# Nanobody substitutions at a strand-and-loop site on a streptococcal DUF4176 protein

A protein surface that mixes carboxylates, aromatic rings and exposed backbone poses a compound problem: a binder must cover the nonpolar groups while replacing the hydrogen bonds that polar groups make with water. The target here, a DUF4176 domain-containing protein from Streptococcus, presents such a surface. All structures and effects on binding described below come from calculation, not experiment.

Target sequence: MLLPLGSIVYLADGNQKVVIIGRGMIVNQEGTDVVFDYTGSVFPDGLNPEEIYYFNEEDIDEVIFEGYRNDEEERYAKLYLQWLEENKEKVVKGRTK

Starting nanobody: QVQLQESGGGLVQPGGSLRLSCAASGSISSIQSTGWYRQDPGKGRELVALITFRGDIDYAGSVKGRFTISRDNAKNTVYLEMSSLKPEDTAVYYCNAKVLGRNGHERSFWGQGTQVTVSS

Structure prediction before any mutation:
């Protein structure tokens, strides 16, 4: 299940808390358009354009806090999964390893 | 592990033109964006122009219509063509690249800067 904005996690290869500030970001990885499930910043600092993390569900070691969920958030999460399925021939998932 | 080398700065009269170059080398395959910033002594760096890996371009309001950013992917070089230069454009111009690391961590890299002086 896609984590909501404001969720706080530890990543598998780190010991820094990361707050989720974006989802479904398309970026350049080795010359290819890729999508990451999550964009994060260092918690509690917040957005720092000099230090952004991109990662996927499988990169999360621990969920410390799940952000706010309502019907709007649940709908967005479903639309993201649908978008991924519809576009999987155009955009691949990015990797952190 | 990204190196940025600026060139093309110098002294020019008001109304003149200069072309800045930023050549990137090293681990450059995952560059997200390249841009130009400028700085007066004792002040922070301000964005002048940015080009993303997808080709989206953004300019500071003070330079729109006078400056043009472009990219040559074959040379891994980003250019800033500056025209109708004003004394207010006098600054050290820095190249910046944002690069996605193998671990998913995006970092900024900066060049050493090139001086642009617009003086009557």
């Amino acid at each position: 299940m896609l984590l909501p904005l404001g969720s706080i996690v530890y990543l598998a290869d780190g010991n820094q808390k990361v707050v989720i500030i974006g989802r479904g970001m398309i970026v350049n990885q080795e010359g290819t358009d890729v999508v990451f499930d999550y964009t994060g910043s260092v918690f509690p600092d917040g957005l720092n354009p000099e230090e952004i993390y991109y990662f996927n569900e499988e990169d999360i070691d621990e969920v410390i806090f799940e952000g706010y969920r309502n019907d709007e958030e649940e709908r967005y999460a479903k639309l993201y999964l649908q978008w991924l399925e519809e576009n999987k021939e155009k955009v691949v998932k990015g990797r952190t390893k | 592990q990204v190196q940025l080398q600026e060139s093309g700065g110098g002294l020019v009269q008001p109304g003149g033109s200069l072309r800045l170059s930023c050549a990137a080398s090293g681990s450059i395959s995952s560059i997200q964006s390249t841009g130009w910033y400028r700085q007066d002594p004792g002040k922070g760096r301000e964005l002048v122009a940015l080009i993303t890996f997808r080709g989206d371009i953004d300019y500071a309001g003070s330079v729109k219509g006078r400056f043009t950013i472009s990219r040559d992917n074959a040379k891994n070089t980003v250019y800033l063509e500056m025209s109708s230069l004003k004394p207010e454009d006098t600054a050290v111009y820095y190249c910046n690249a944002k690069v996605l690391g193998r671990n998913g961590h995006e970092r900024s890299f900066w060049g050493q800067g090139t001086q642009v002086t617009v003086s009557s």

Numbering is sequential along each chain and follows no antibody scheme. Initially, the binder's CDR1 and CDR2 loops meet the target between Val27 and Asp33. CDR3 runs along target Pro49 to Tyr54 and also reaches Gln29 and Phe36. Each variant is built on, and compared with, the running best, at first the starting nanobody.

## The CDR3 tip and CDR2

Glutamine in place of binder Gly101, together with glycine in place of Asn103, is predicted to be advantageous. Position 101 has no stable target contact before or after. Asn103 only grazes target Thr96, whereas Gly103 forms a main-chain hydrogen bond with it, although binder Lys98 loses its bond to the backbone of target Pro49. Glycine may let the loop turn closer to the target, but neither substitution is tested alone. Both are carried forward.

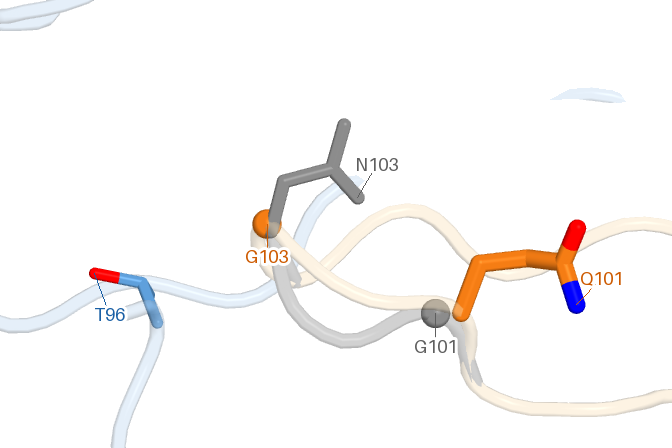
Glycine in place of binder Asn103 and glutamine in place of Gly101, with old side chains gray, new ones orange and target Thr96 blue. These views use one predicted model apiece and draw its polar contacts as dashes; the description keeps to bonds found in a majority of the models.

Tryptophan in place of binder Arg54 is predicted to be severely damaging. The arginine forms a salt bridge with target Asp33, and the variant cannot be placed reliably on the target. A bulky, neutral indole is probably a poor substitute for a flexible cation beside this carboxylate.

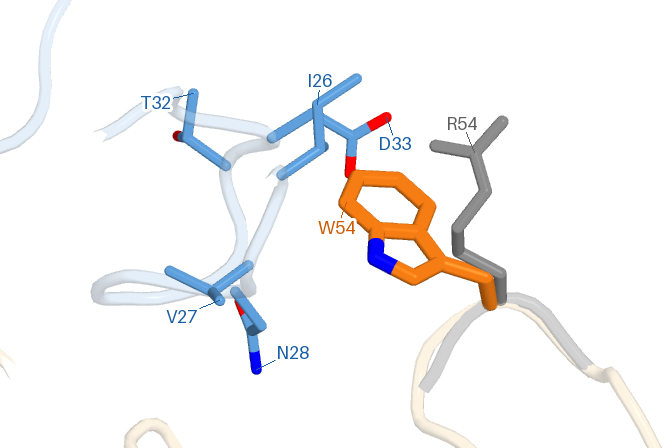
Tryptophan in place of binder Arg54, superimposed on the earlier design's pose, with target Ile26, Val27, Asn28, Thr32 and Asp33.

## CDR1 and the flanks of CDR3

With glutamine in place of binder Ser29 and alanine in place of Ser108, the change is predicted to be tolerated, with no clear gain. Position 29 keeps its backbone hydrogen bonds to target Asn28 and Gly31 and still rests against Glu30. Binder Ala108 touches target Glu50 without serine's hydrogen bond, while binder Trp110 gains a bond to that glutamate and binder Lys98 settles against target Pro49, perhaps in compensation. Neither substitution is kept.

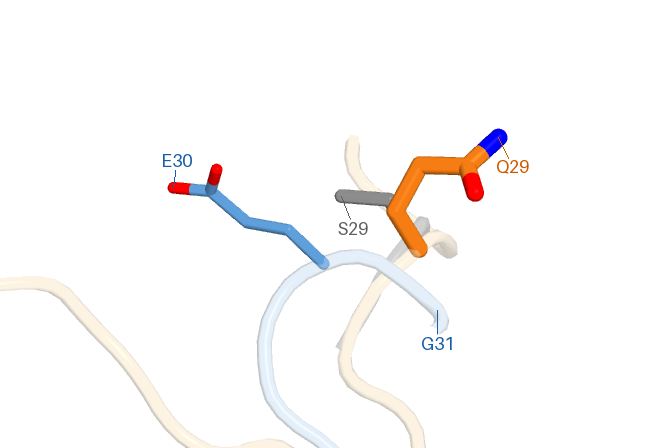
Glutamine in place of binder Ser29, with target Glu30 and Gly31.

Leucine in place of binder Ser30, combined with glutamine in place of Arg107, is predicted to be highly damaging. In the running best, Ser30 hydrogen-bonds to the backbone of target Glu30, and Arg107 only brushes target Glu50. The variant yields no dependable complex. Loss of the serine hydroxyl is a plausible cause, though removing a positive charge near an acidic surface could also matter.

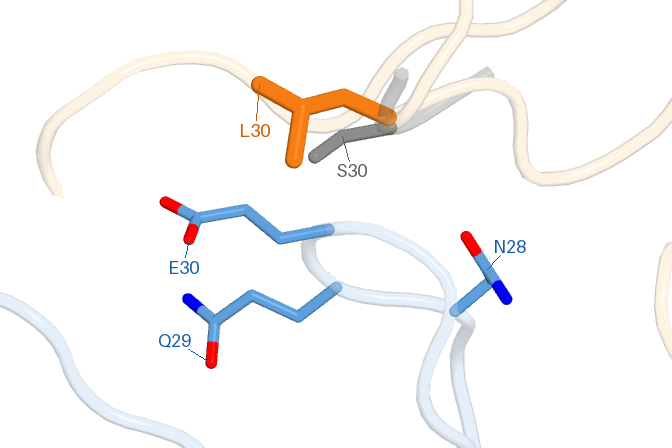
Leucine in place of binder Ser30, with target Asn28, Gln29 and Glu30.

The pairing of asparagine in place of binder Gln32 and tryptophan in place of Leu100 is predicted to be severely damaging, leaving the binding geometry uncertain. Gln32 ordinarily lies against target Asn28 and bonds to its backbone, while Leu100 nestles among target Gln29, Phe36 and Tyr54. The indole may overfill that space, or the shorter amide may fall short of its partner.

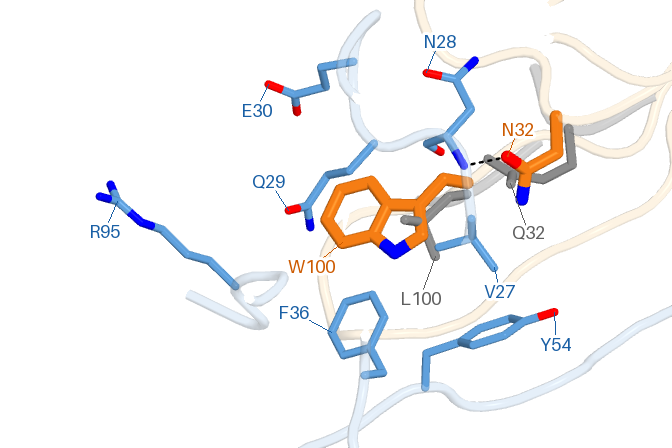
Tryptophan in place of binder Leu100 and asparagine in place of Gln32, with target residues including Asn28, Gln29, Phe36 and Tyr54.

Serine in place of binder Gln32 and isoleucine in place of His105 are together predicted to be tolerated, roughly matching the running best. Ser32 gives up the contacts with target Asn28. Ile105 stays on target Tyr53 but leaves target Glu51, which now forms a salt bridge with binder Arg107, and binder Lys98 regains its bond to target Pro49. Gains in CDR3 may offset the loss in CDR1. The pair is not adopted.

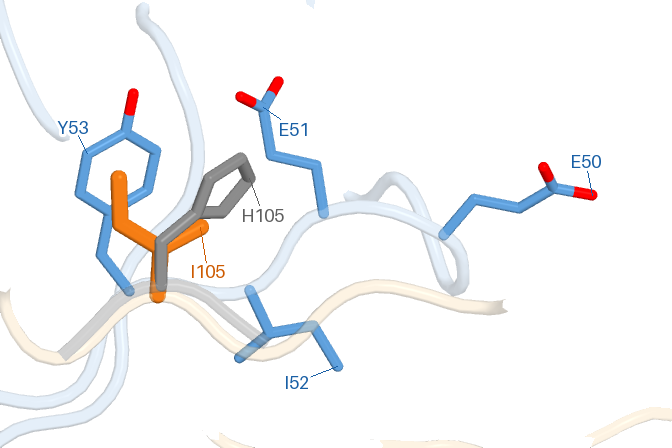
Isoleucine in place of binder His105, with target Glu50, Glu51, Ile52 and Tyr53.

## CDR3 along the target strand

Glycine in place of binder Ser108 is predicted to be tolerated and essentially neutral, and is not retained. The hydrogen bond to target Glu50 dwindles to a glancing contact, while binder Lys98 forms a salt bridge with that residue. The carboxylate appears able to change partners at little cost.

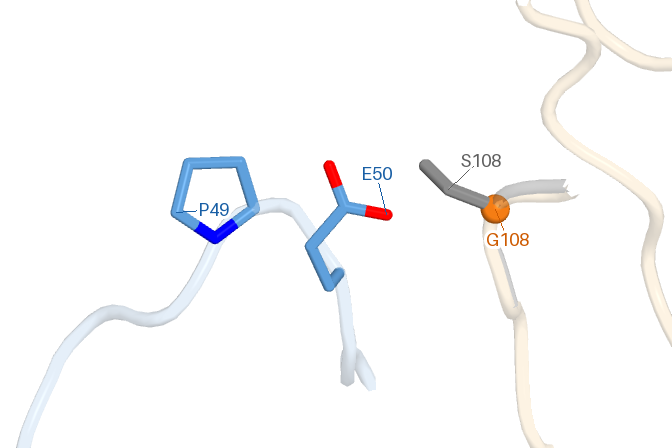
Glycine in place of binder Ser108, with target Pro49 and Glu50.

Introducing isoleucine in place of binder Leu100 and glutamine in place of Gly103 is predicted to be strongly damaging. The original residues supply, respectively, packing against target Gln29, Phe36 and Tyr54 and the main-chain bond to target Thr96. No trustworthy arrangement emerges for the variant. Isoleucine branches nearer the backbone and may fit less well, while glutamine may resist a turn that glycine allows; either could be responsible.

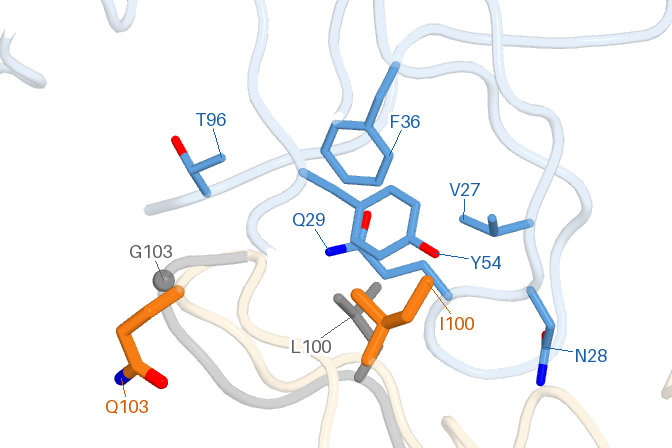
Isoleucine in place of binder Leu100 and glutamine in place of Gly103, with target residues including Gln29, Phe36, Tyr54 and Thr96.

Leucine in place of binder Gly104, alongside isoleucine in place of His105, is predicted to be severely damaging. In the running best, Gly104 pairs its backbone with that of target Tyr54, and His105 lies against target Glu51 and Tyr53. The variant's placement is unresolved. Because Ile105 is accommodated in an earlier variant, suspicion falls on Leu104, whose side chain may obstruct the close approach of the backbones.

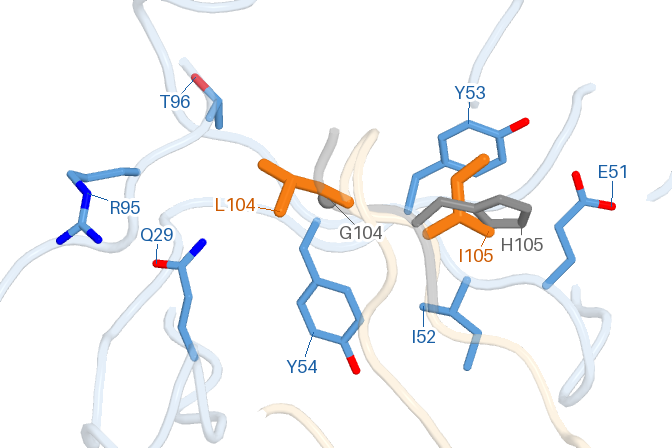
Leucine in place of binder Gly104 and isoleucine in place of His105, with target residues including Glu51, Tyr53, Tyr54 and Thr96.

Asparagine in place of binder Ser108 is predicted to be tolerated, making little difference. Like serine, it hydrogen-bonds to target Glu50, and it also leans on that residue and bonds to the backbone of target Pro49. Binder His105, meanwhile, loses contact with target Glu51. The added polar contact may only repay the cost of displacing water. Ser108 stays.

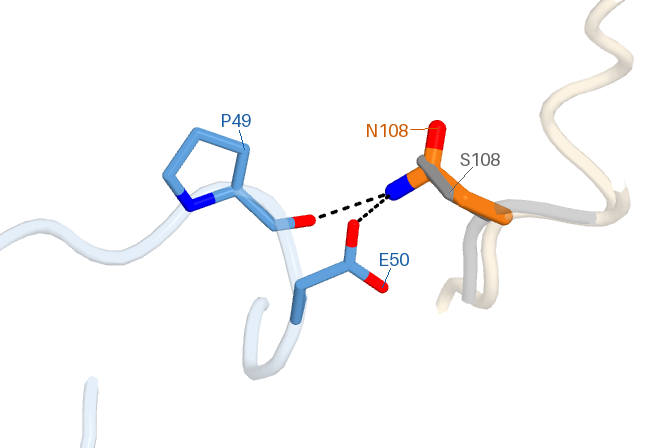
Asparagine in place of binder Ser108, with target Pro49 and Glu50.

Tyrosine in place of binder Gly104 and phenylalanine in place of His105 are jointly predicted to be very damaging. With no credible complex, neither the backbone pairing with target Tyr54 nor the packing against target Glu51 and Tyr53 can be confirmed. The result again suggests little room at position 104, although phenylalanine may contribute.

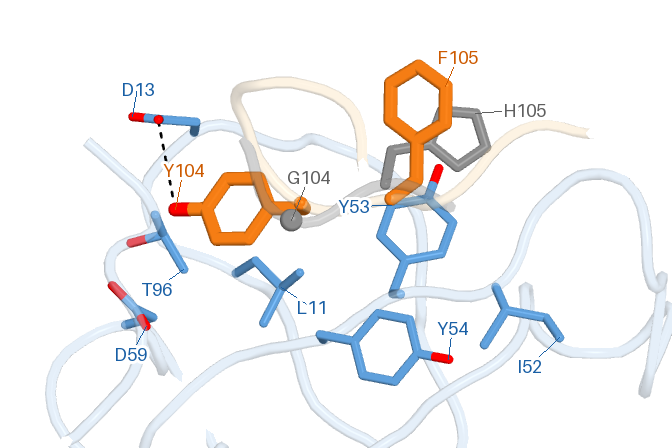
Tyrosine in place of binder Gly104 and phenylalanine in place of His105, with target residues including Ile52, Tyr53, Tyr54 and Thr96.

## The interface rim and CDR1

Aspartate in place of binder Thr52, with lysine in place of Arg102, is predicted to be advantageous. Position 52, in CDR2, has no persistent target contact in either form. Arg102 has none either, and Lys102 merely skims target Thr96. The contacts do not explain the gain. Both substitutions join the running best.

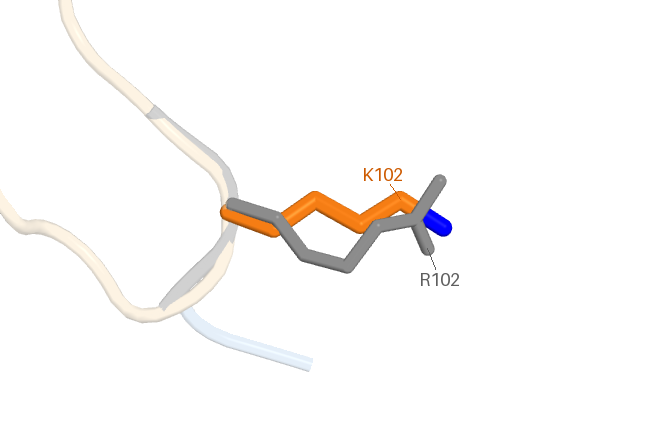
Lysine in place of binder Arg102, with no target residue near enough to be drawn.

Threonine in place of binder Ser30 is predicted to be severely damaging. The hydrogen bond to the backbone of target Glu30 disappears, leaving only a faint contact with target Asn28. Threonine retains a hydroxyl, so its extra methyl group probably prevents the required orientation. This and the earlier leucine variant suggest that the position needs a side chain that is both small and polar.

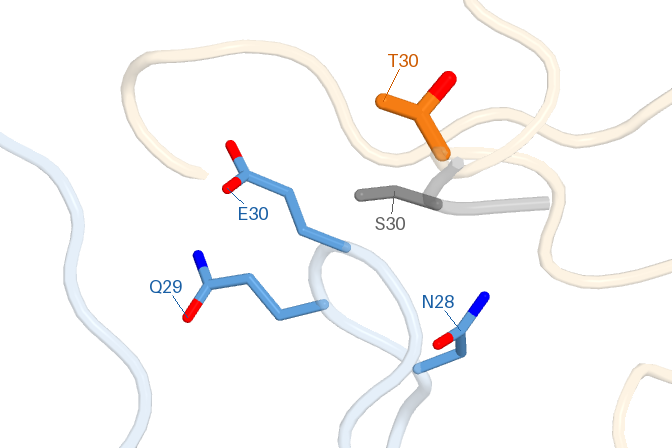
Threonine in place of binder Ser30, with target Asn28, Gln29 and Glu30.

## The surfaces around target Tyr53 and Asn28

On its own, isoleucine in place of binder His105 is predicted to be advantageous. Histidine touches target Glu51 and Tyr53, whereas isoleucine keeps only the tyrosine, and binder Arg107 now lies against Glu51 in a salt bridge. A compact hydrocarbon seems to cover the ring while leaving the carboxylate accessible. The same rearrangement brings no net gain in the Ser32 variant, hinting that losing binder Gln32 has a cost, although the backgrounds differ. Ile105 is carried forward.

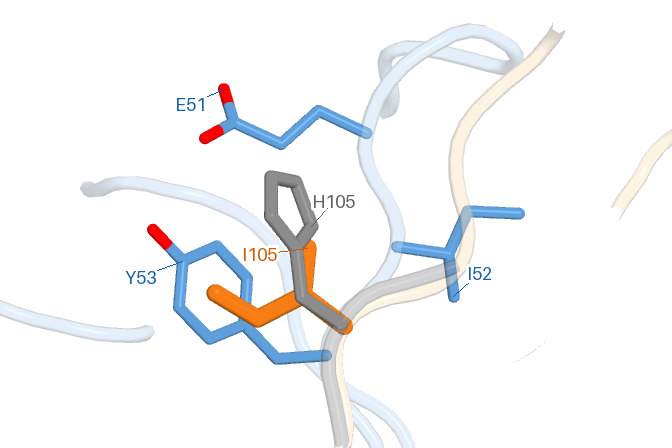
Isoleucine in place of binder His105, with target Glu51, Ile52 and Tyr53.

Combining threonine in place of binder Gln32 with valine in place of Phe53 is predicted to be highly damaging. Gln32 bonds to the backbone of target Asn28, and Phe53 covers target Val27 and Asn28, but the variant has no well-defined binding mode. Both replacements are shorter and β-branched and may fail to reach this strand. Their effects cannot be separated.

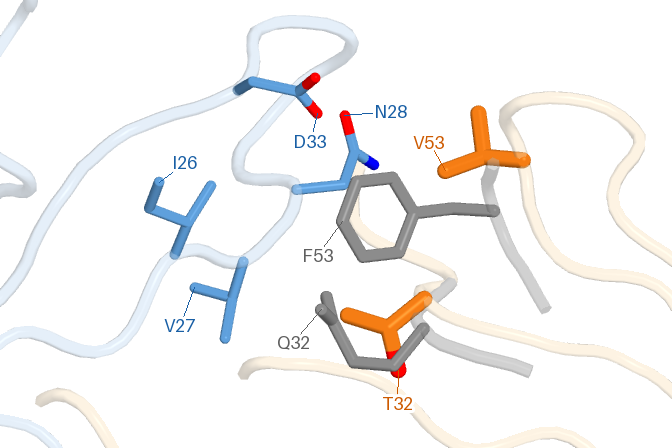
Valine in place of binder Phe53 and threonine in place of Gln32, with target Ile26, Val27, Asn28 and Asp33.

Tryptophan in place of binder Ile105 is predicted to be strongly damaging. The indole still contacts target Tyr53, but binder Arg107 loses its packing and salt bridge with target Glu51. The bond from binder Lys98 to target Pro49, present again in the running best, is also lost. The larger ring plausibly disturbs neighbouring parts of CDR3, and isoleucine is retained.

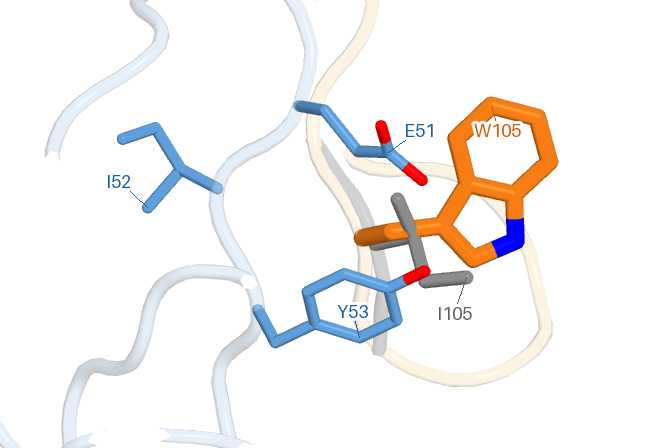
Tryptophan in place of binder Ile105, with target Glu51, Ile52 and Tyr53.

## The whole interface

The best design overall carries Asp52, Gln101, Lys102, Gly103 and Ile105, a combination predicted to be greatly advantageous relative to the start. Its interface is modelled with confidence.

Final nanobody: QVQLQESGGGLVQPGGSLRLSCAASGSISSIQSTGWYRQDPGKGRELVALIDFRGDIDYAGSVKGRFTISRDNAKNTVYLEMSSLKPEDTAVYYCNAKVLQKGGIERSFWGQGTQVTVSS

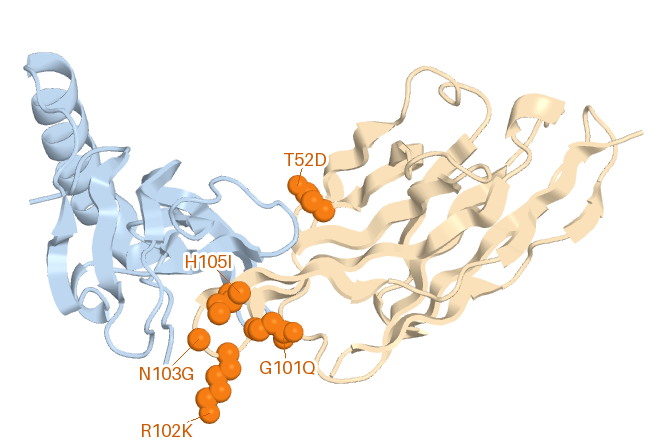
The final complex, with the target pale blue, the binder pale orange and side chains that differ from the start as orange spheres.

The predictions favor a binder whose CDR3 pairs closely with the target backbone: Gly103 with target Thr96, Gly104 with target Tyr54, and Glu106 with target Ile52. Around this pairing they favor medium-sized aliphatic side chains, leucine at binder position 100 against target Phe36 and Tyr54, and isoleucine at 105 against target Tyr53. Polar support comes from binder Glu106 at target Tyr54 and binder Arg107 at target Glu51.

In the other loops, the predictions favor keeping binder Ser30 for its small hydroxyl side chain and, less certainly, the long amide of Gln32 and the ring of Phe53 against target Asn28. Arginine is preferred to tryptophan at binder position 54, although its salt bridge is absent from the final model. Binder positions 29 and 108 accept the alternatives tried. The changes to avoid are added bulk at binder position 30, tryptophan at 54 or 105 and, on the evidence of paired substitutions only, replacement of Leu100 or of the glycines at 103 and 104.